Target, the nicotinamide-nucleotide amidohydrolase PncC from Alphaproteobacteria: MPSYKKIINELIKRNFSISVAESCSGGQLSSTITKVSGVSKIFNMGIITYSNQAKSKLLKVPISKIIKHGAVSKEVALSMVLNLAKLSKSKICISTTGISGPSGGSKNKPVGLVYIGIKFNKQVFVVKNIFIGDRKKIQNDTVNCALQTIKELI

Starting design, a 65-residue minibinder: MAFLQREFFPLLGDDEGELEEQLAVFERMLARTARARDKRDLRRAVEEAIEEIEEVLRRHRRRRR

Folding the sequences together gives this model.
């Protein structure tokens, strides 16, 4: 059984609601969650805020925060997940923002850099990763890291 | 999954009870990885988060005096 199915089935069993706000993962986190039968019991929303404007308009991430820190930053990942939590009222909220490549990286923010915001009840943190691989691998590892982190919290 | 770096950034306020809850989360993560040799990099990242939370708790507890 794929590990994501086991994780999502545990959320269903415990009735732990979940919502996600995706940038770099492009909807893949939402798609993976919805592969599990019965998920409508706990999955409230997946929002794809791929552009800076979408982050601001849909999740109310301050434009100033995006300008100051860049969209790929712990500060923006945090703002995304906190604002998603306000919007969705889900017990678990996840945000993703990063550089899946092959372009878009720099010395200070290389291809593979991904921030994942996590909120579970009152616990809030951001996971910074620098993943290895091509665009597809980085996106897949973003999804797997997010779900594995949830597994460790519950 | 293959990564060069992993780092946790807990959101830390000044409510001692919430800090203690967050510390407990990372301590459970550490305990789950303690016996797994292939999770050394994850364990190190978790230990760094624990140290940060403990430092904030020490500062908070000093202010209670």
């Amino acid at each position: 059984m794929p590990s994501y199915k086991k994780i999502i089935n545990e959320l269903i069993k415990r009735n732990f609601s979940i919502s996600v706000a995706e940038s770099c993962s492009g909807g893949q986190l939402s798609s993976t969650i919805t592969k599990v039968s019965g998920v409508s019991k706990i999955f409230n929303m997946g929002i794809i805020t791929y552009s800076n404007q979408a982050k601001s308009k849909l999740l109310k991430v301050p434009i100033s925060k995006i300008i100051k820190h860049g969209a790929v930053s712990k500060e923006v990942a945090l703002s995304m997940v906190l604002n998603l939590a306000k919007l969705s009222k889900s017990k678990i909220c996840i945000s993703t923002t990063g550089i899946s490549g092959p372009s878009g990286g720099s010395k200070n923010k290389p291809v593979g850099l991904v921030y994942i915001g996590i909120k579970f009840n009152k616990q809030v943190f951001v996971v910074k990763n620098i993943f290895i691989g091509d665009r597809k691998k980085i996106q897949n590892d973003t999804v797997n890291c997010a779900l594995q982190t949830i597994k460790e919290l519950i | 999954m293959a990564f060069l770096q992993r780092e946790f950034f807990p959101l830390l306020g000044d409510d001692e009870g919430e800090l203690e809850e967050q510390l407990a989360v990372f301590e459970r993560m550490l305990a789950r990885t303690a016996r797994a040799r292939d999770k050394r990099d994850l364990r190190r990242a978790v230990e760094e988060a624990i140290e940060e939370i403990e430092e904030v708790l020490r500062r908070h507890r000093r202010r209670r005096r």

The site is a target strand running from Gln123 to Phe131, with its neighbouring loops and helices. The binder's N-terminal segment pairs with this strand through backbone hydrogen bonds, while its first helix lies over target Phe125 and reaches Glu152 and Leu153. All binder residues mentioned here are numbered below 40, and all target residues above 60. Structures and outcomes alike come from computational modelling and scoring of the interface, not from experiment. Each variant is made from the baseline, the best design so far, and compared with it.

The first variant has tyrosine in place of Phe3, isoleucine in place of Glu7 and phenylalanine in place of Met29. Phe3 rests on target Phe131, Glu7 pairs with the Lys128 backbone, and Met29 lies against Glu152. The variant ranks far worse. No reliable pose emerges, so contacts cannot show which mutation is responsible.

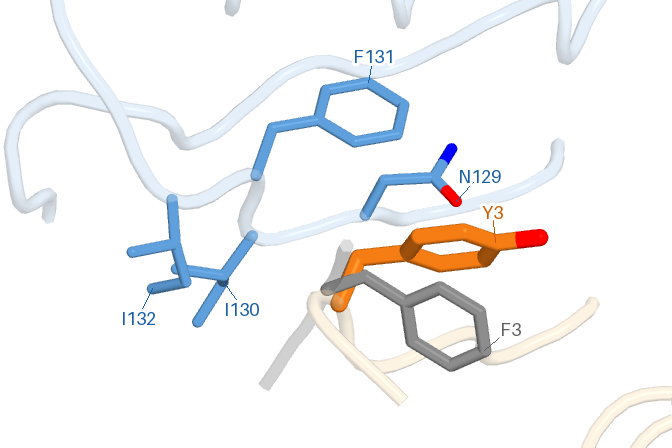
Tyrosine in place of Phe3 near target Phe131 and Ile132, with the old side chain gray, the new one orange and target residues blue. In every panel, a dashed line is a polar contact in that particular model; the text counts only contacts that most of the models share.

Next come arginine in place of Phe8, which covers target Phe125 and Val127, and valine in place of Arg28, which grazes Leu153. Predicted binding is much weaker, and the binder's placement becomes uncertain. A charge on the hydrophobic patch under position 8 is a plausible cause.

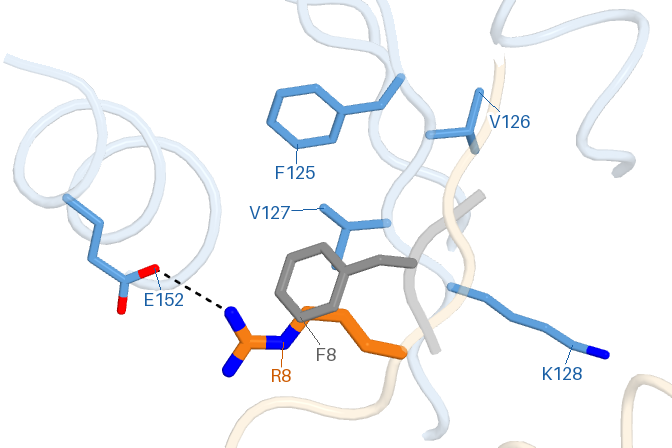
Arginine in place of Phe8, beside target Phe125 and Val127.

Another variant has tyrosine in place of Phe8, valine in place of Leu11 and tyrosine in place of Gln22. Phe8 sits on target Phe125 and Val127, Leu11 touches Leu78 and Val124, and both Leu11 and Gln22 hydrogen-bond to the Val124 backbone. This combination ranks better, and all three mutations enter the baseline. Those contacts survive, and Tyr22 adds packing against Gln123. Binder Glu21 also gains a hydrogen bond to Gln123, and Arg28 one to the Leu153 backbone. A more closely seated helix may explain the gain, though no single mutation can be credited.

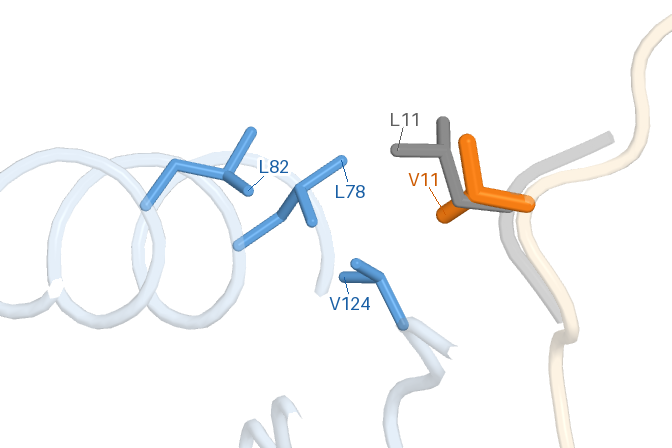
Valine in place of Leu11, with target Leu78, Leu82 and Val124.

The new baseline receives glutamate in place of Gln5, serine in place of Glu18 and lysine in place of Met29. Gln5 pairs with and leans on target Ile130, Glu18 brushes Lys122, and Met29 contacts Glu152. The result is far inferior by the score. Without a dependable pose, the cause stays open.

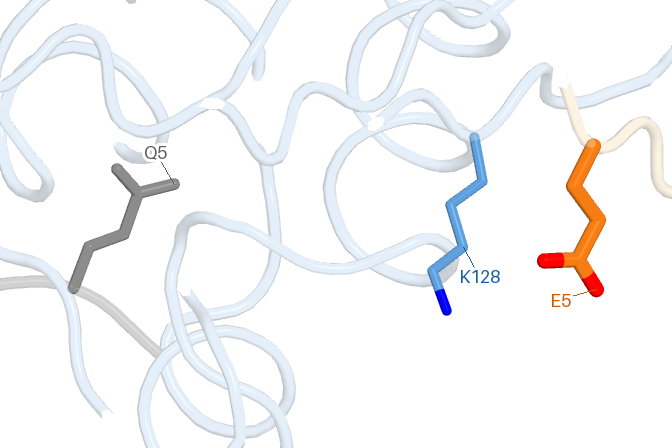
Glutamate in place of Gln5 near target Lys128, with the old binder laid onto the new pose.

Serine in place of Ala2 and valine in place of Thr33 now accompany glutamate in place of Gln5. Ala2 and Gln5 make backbone bonds and packing contacts with target Ile132 and Ile130 respectively, while Thr33 scarcely reaches Glu152. This variant is predicted to bind far worse. The complex is too uncertain for its contacts to explain why.

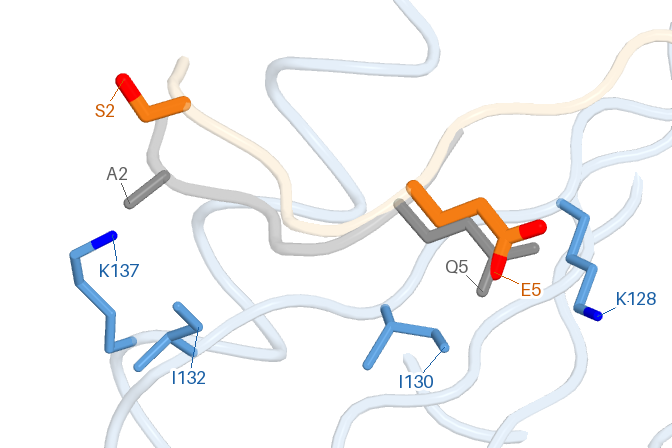
Serine in place of Ala2 and glutamate in place of Gln5, with target Lys128, Ile130 and Ile132.

Glycine in place of Leu4 is paired with glutamate in place of Gln5. Both original residues bond to the backbone of target Ile130, and the leucine side chain nestles against Ile130 and Ile132. The pair is predicted to weaken binding greatly. Both positions now only skim the target, Ala2 leaves Ile132, and Met1 loses Asp141, although Glu7 gains a salt bridge with Lys128. Glycine removes a hydrophobic side chain and makes the backbone more flexible, which probably frays the strand.

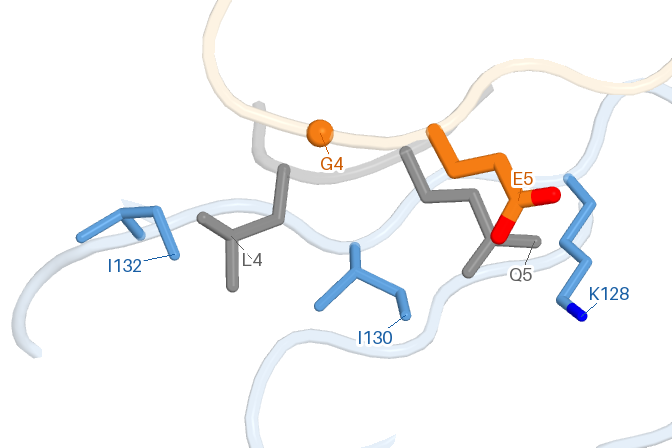
Glutamate in place of Gln5 and glycine in place of Leu4, beside target Lys128, Ile130 and Ile132.

A further variant combines serine in place of Ala2, glutamate in place of Gln5 and lysine in place of Met29, at positions touching target Ile132, Ile130 and Glu152 respectively. It ranks far worse. Yet Ser2 and Glu5 preserve the strand pairing, and salt bridges form from Glu5 to Lys128 and from Lys29 to Glu152. Packing is lost at position 29 and between Met1 and Asn144. The contacts explain the size of the drop poorly, but an exposed salt bridge may be a poor substitute for the packing of Met29.

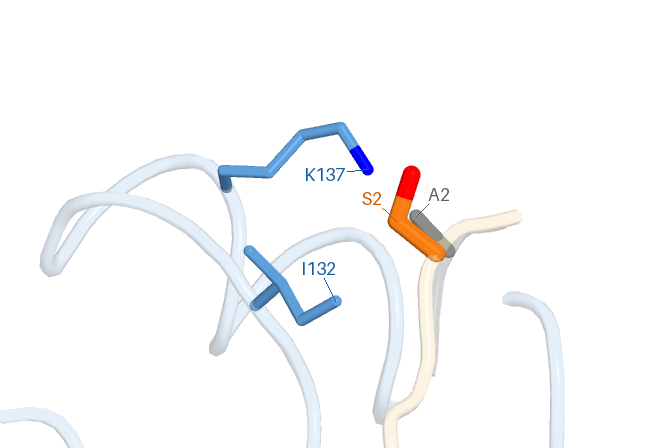
Serine in place of Ala2, near target Ile132 and Lys137.

The next mutations are glycine in place of Leu4, which lies on target Ile130 and Ile132, and glutamine in place of Arg6, which lies on Val127 and hydrogen-bonds to Asn129. Predicted binding is far weaker. Gln6 keeps the hydrogen bond but gives up Val127. Positions 2 and 4 lose their backbone bonds, and Met1 slips off Phe131 and Asp141, while new salt bridges elsewhere fail to compensate. Similar fraying in both Gly4 variants suggests that the leucine holds this end down.

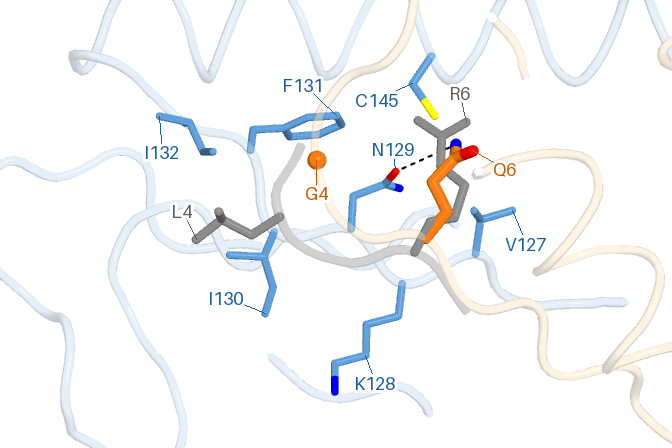
Glutamine in place of Arg6 and glycine in place of Leu4, along target Val127 to Ile132.

Glutamate in place of Gln5 is now tried with methionine in place of Tyr22. Gln5 pairs with target Ile130, and Tyr22 touches Gln123 and bonds to the Val124 backbone. The variant is superior by the score, so both mutations are carried forward. Glu5 keeps the Ile130 contacts and adds a salt bridge with Lys128. Met22 drops the Val124 bond but lies against Gln123 and bonds to it through its own backbone, while Val25 loses contact with Gln123. The charge pairing may help, though its share is not isolated. The earlier losses with Glu5 now seem more likely to stem from the accompanying mutations.

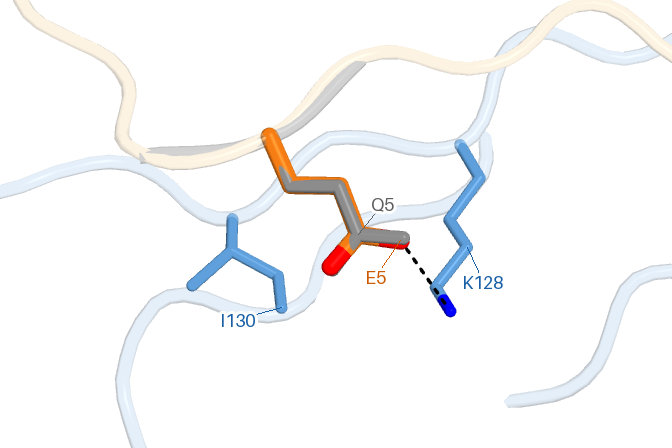
Glutamate in place of Gln5, with target Lys128 and Ile130.

Onto this baseline go serine in place of Ala2, which pairs with target Ile132, and isoleucine in place of Val25, which touches Leu153. The ranking is essentially unchanged, and neither mutation is kept. Ser2 reproduces the alanine's contacts, and Ile25 reaches Gln123 as well as Leu153. Both positions appear to tolerate a small increase in size.

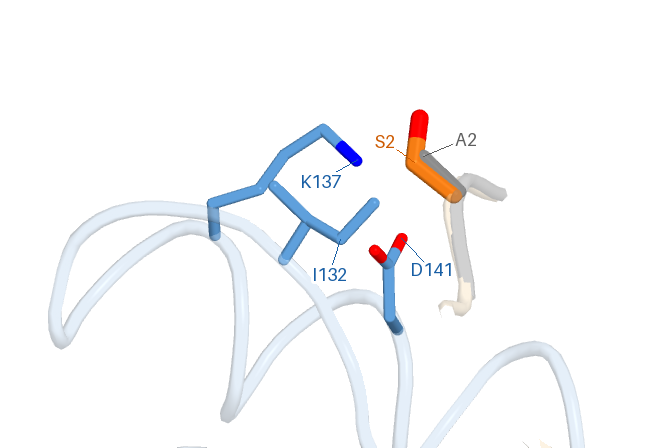
Serine in place of Ala2, among target Ile132, Lys137 and Asp141.

The following variant has serine in place of Pro10, asparagine in place of Glu21 and leucine in place of Arg32. Pro10 grazes target Val124 and Phe125, Glu21 bonds to Gln123, and Arg32 bonds to the backbones of Lys151, Glu152 and Ile154. It is predicted to bind much worse, with no trustworthy pose. Arginine suits the free carbonyls at the end of a helix, and a leucine side chain cannot bond to them, which may account for part of the loss.

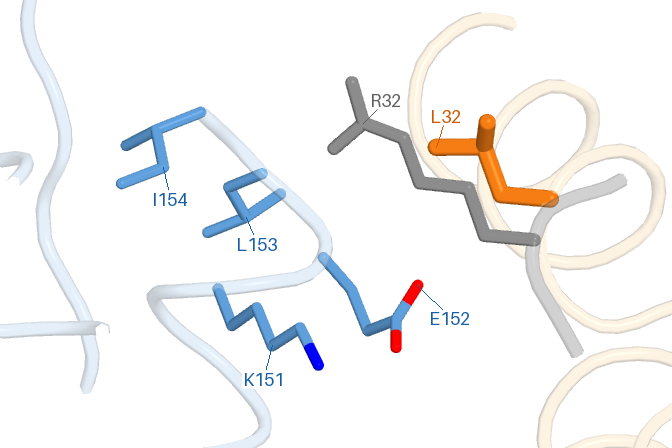
Leucine in place of Arg32, beside target Lys151 to Ile154.

Serine in place of Met1, isoleucine in place of Arg6 and tyrosine in place of Phe9 arrive together. Met1 sits among target Phe131, Asp141, Asn144 and Cys145; Arg6 contacts Val127 and Asn129; and Phe9 lies among Lys74, Val126 and Lys128. By the score, the variant is far inferior. The pose shifts, with Tyr9 pairing with Val124 instead of Val126 and Glu5 pairing with Lys128. Ile6 moves onto Phe125, and Ser1 is out of the methionine's pocket. The strand seems to slip out of register when these side chains change.

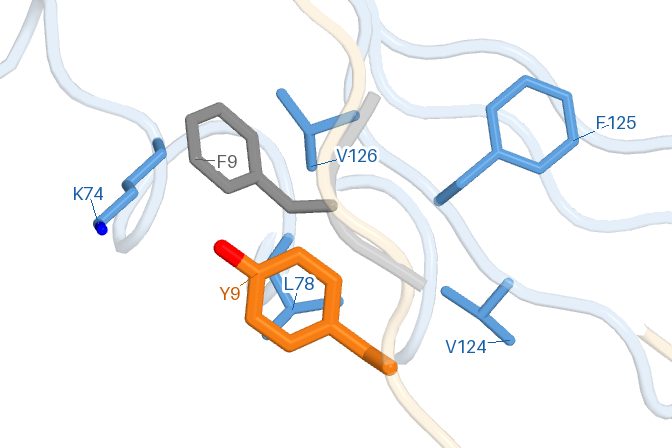
Tyrosine in place of Phe9 near target Lys74, Leu78, Val124 and Val126, with the old binder laid onto the new pose.

Next are serine in place of Ala2, tyrosine in place of Phe3 and glutamine in place of Met22, whose original residues contact target Ile132, Phe131 and Gln123 respectively. Predicted binding is weaker. Ser2 and Tyr3 retain their partners, and the Ser2 backbone adds a bond to Asp141. Gln22 bonds to the Val124 backbone but gives up Gln123. Since Ser2 was tolerated alongside Ile25, the likelier causes are the lost packing at position 22 or the added hydroxyl at position 3.

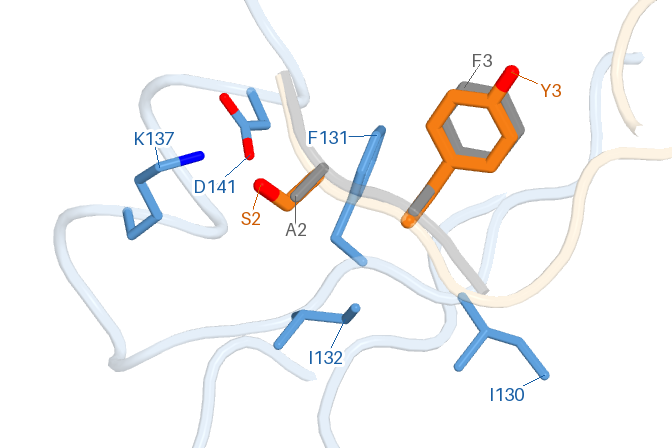
Serine in place of Ala2 and tyrosine in place of Phe3, with target Phe131, Ile132 and Asp141.

Another variant carries lysine in place of Arg6, aspartate in place of Phe9 and serine in place of Pro10. Arg6 engages target Val127 and Asn129, Phe9 rests on Val126 between Lys74 and Lys128, and Pro10 lightly touches Val124 and Phe125. It ranks far worse. None of the new residues holds a stable contact, and the binder shifts toward target Lys65 and Leu82. Despite the flanking lysines, position 9 probably needs a ring against their aliphatic stems more than a negative charge.

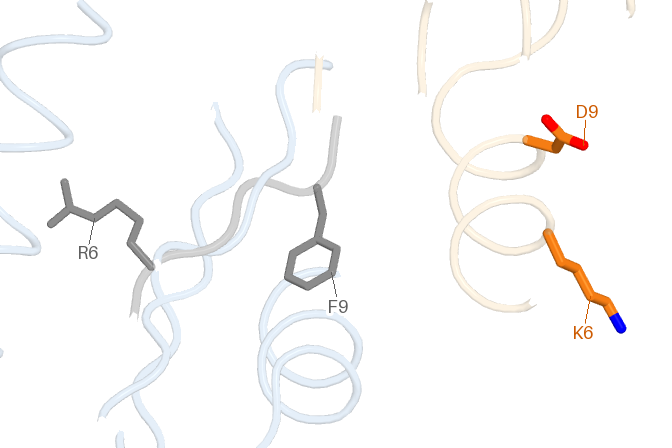
Aspartate in place of Phe9 and lysine in place of Arg6, with the old binder laid onto the new pose.

Tyrosine in place of Phe3 is combined with leucine in place of Met22 and valine in place of Thr33. Phe3 meets target Phe131 and Met22 meets Gln123, while Thr33 has no persistent partner. The mutations are predicted to weaken binding sharply, leaving no well-defined pose to interpret. Every variant with Tyr3 has lost ground, though always with other mutations present.

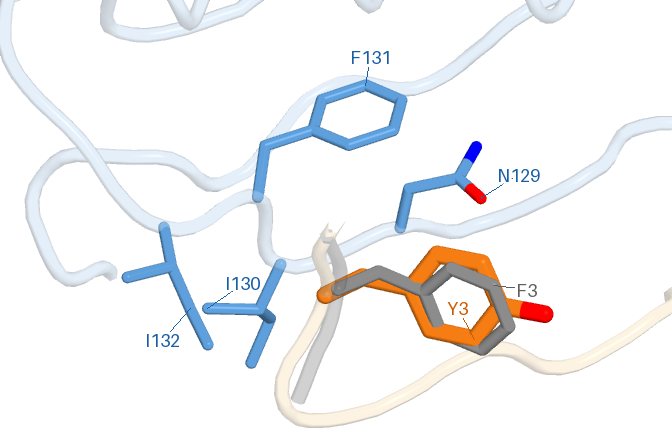
Tyrosine in place of Phe3, beside target Asn129 to Ile132.

The baseline then receives valine in place of Glu5, alanine in place of Glu21 and serine in place of Met22. Glu5 bridges to target Lys128, and the other two engage Gln123. This variant is predicted to bind worse. Val5 keeps the Ile130 contacts without the salt bridge, Ala21 hardly reaches Gln123, and Ser22 retains only the backbone bond. Arg6 also shifts its packing from Val127 to Asn129. The shorter side chains probably give up useful contacts around an otherwise paired strand.

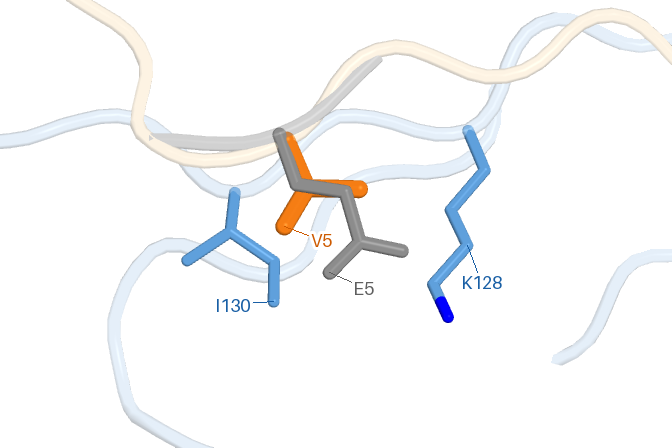
Valine in place of Glu5, with target Lys128 and Ile130.

Leucine in place of Ala2, which pairs with target Ile132, is tried with tyrosine in place of Phe26, which rests on Phe125. The pair ranks far worse, and the binder cannot be placed with confidence. Crowding at position 2 or a buried hydroxyl at position 26 could be responsible.

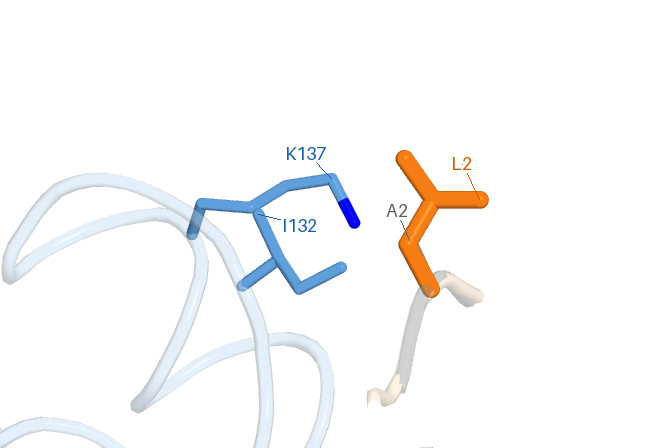
Leucine in place of Ala2, near target Ile132 and Lys137.

Valine in place of Phe9 comes with tyrosine in place of Met22. Phe9 contacts target Lys74, Val126 and Lys128, and Met22 contacts Gln123. Predicted binding is much weaker. Val9 keeps the backbone bond to Val126 but loses the ring's packing, while Tyr22 touches Lys122 and Gln123 and bonds to the Lys122 backbone. Tyr22 was part of an earlier baseline, so the missing ring at position 9 is the likelier cause.

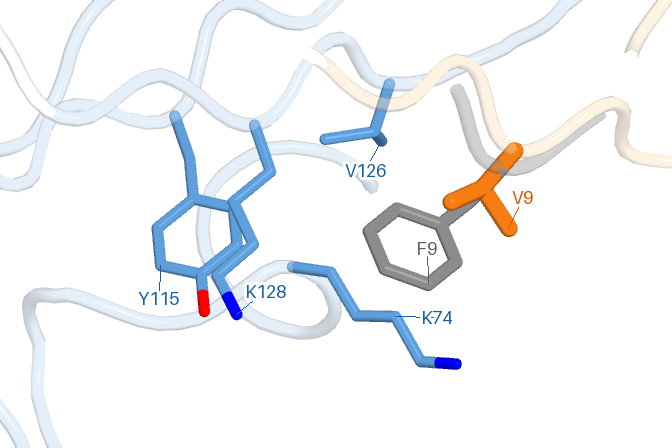
Valine in place of Phe9, among target Lys74, Tyr115, Val126 and Lys128.

The best design overall has glutamate in place of Gln5, tyrosine in place of Phe8, valine in place of Leu11 and methionine in place of Gln22. It ranks better than the starting design, and its interface is predicted with confidence.

Final sequence: MAFLEREYFPVLGDDEGELEEMLAVFERMLARTARARDKRDLRRAVEEAIEEIEEVLRRHRRRRR

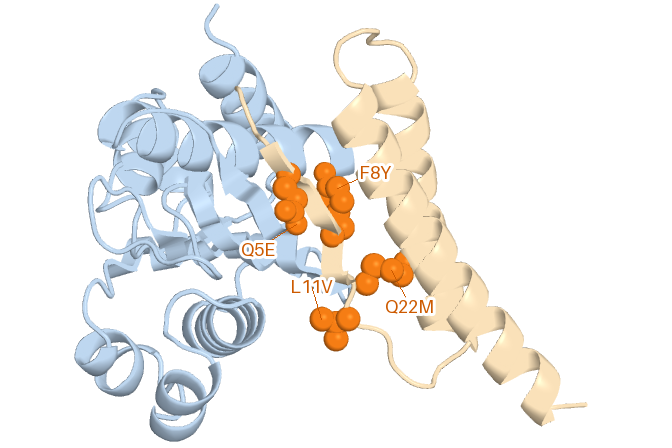
The whole final complex, with the target pale blue, the binder pale orange and the side chains that differ from the start as orange spheres.

Against this target, the predictions favor a binder strand paired in register from target Val124 to Ile132 and held by largely hydrophobic side chains. Met1 and Phe3 gather around target Phe131, Leu4 covers Ile130 and Ile132, an aromatic residue at position 8 covers Phe125 and Val127, and Phe9 fits between Lys74 and Lys128. A small residue suits position 2 and an aliphatic one position 11, while Glu5 and Arg6 supply polar partners for target Lys128 and Asn129. On the binder helix, the favored arrangement has Glu21 and Met22 at target Gln123, Phe26 on Phe125, Val25 and Met29 by Leu153, and Arg32 bonding to the target's C-terminal backbone.

Because the mutations came in groups, advice on single positions is inferred. The predictions most consistently disfavor glycine at position 4 and replacement of Phe9, Arg6 or Met29. They also argue against tyrosine at position 3, arginine at position 8, removal of Met1 or Arg32, and trading established packing for a new salt bridge.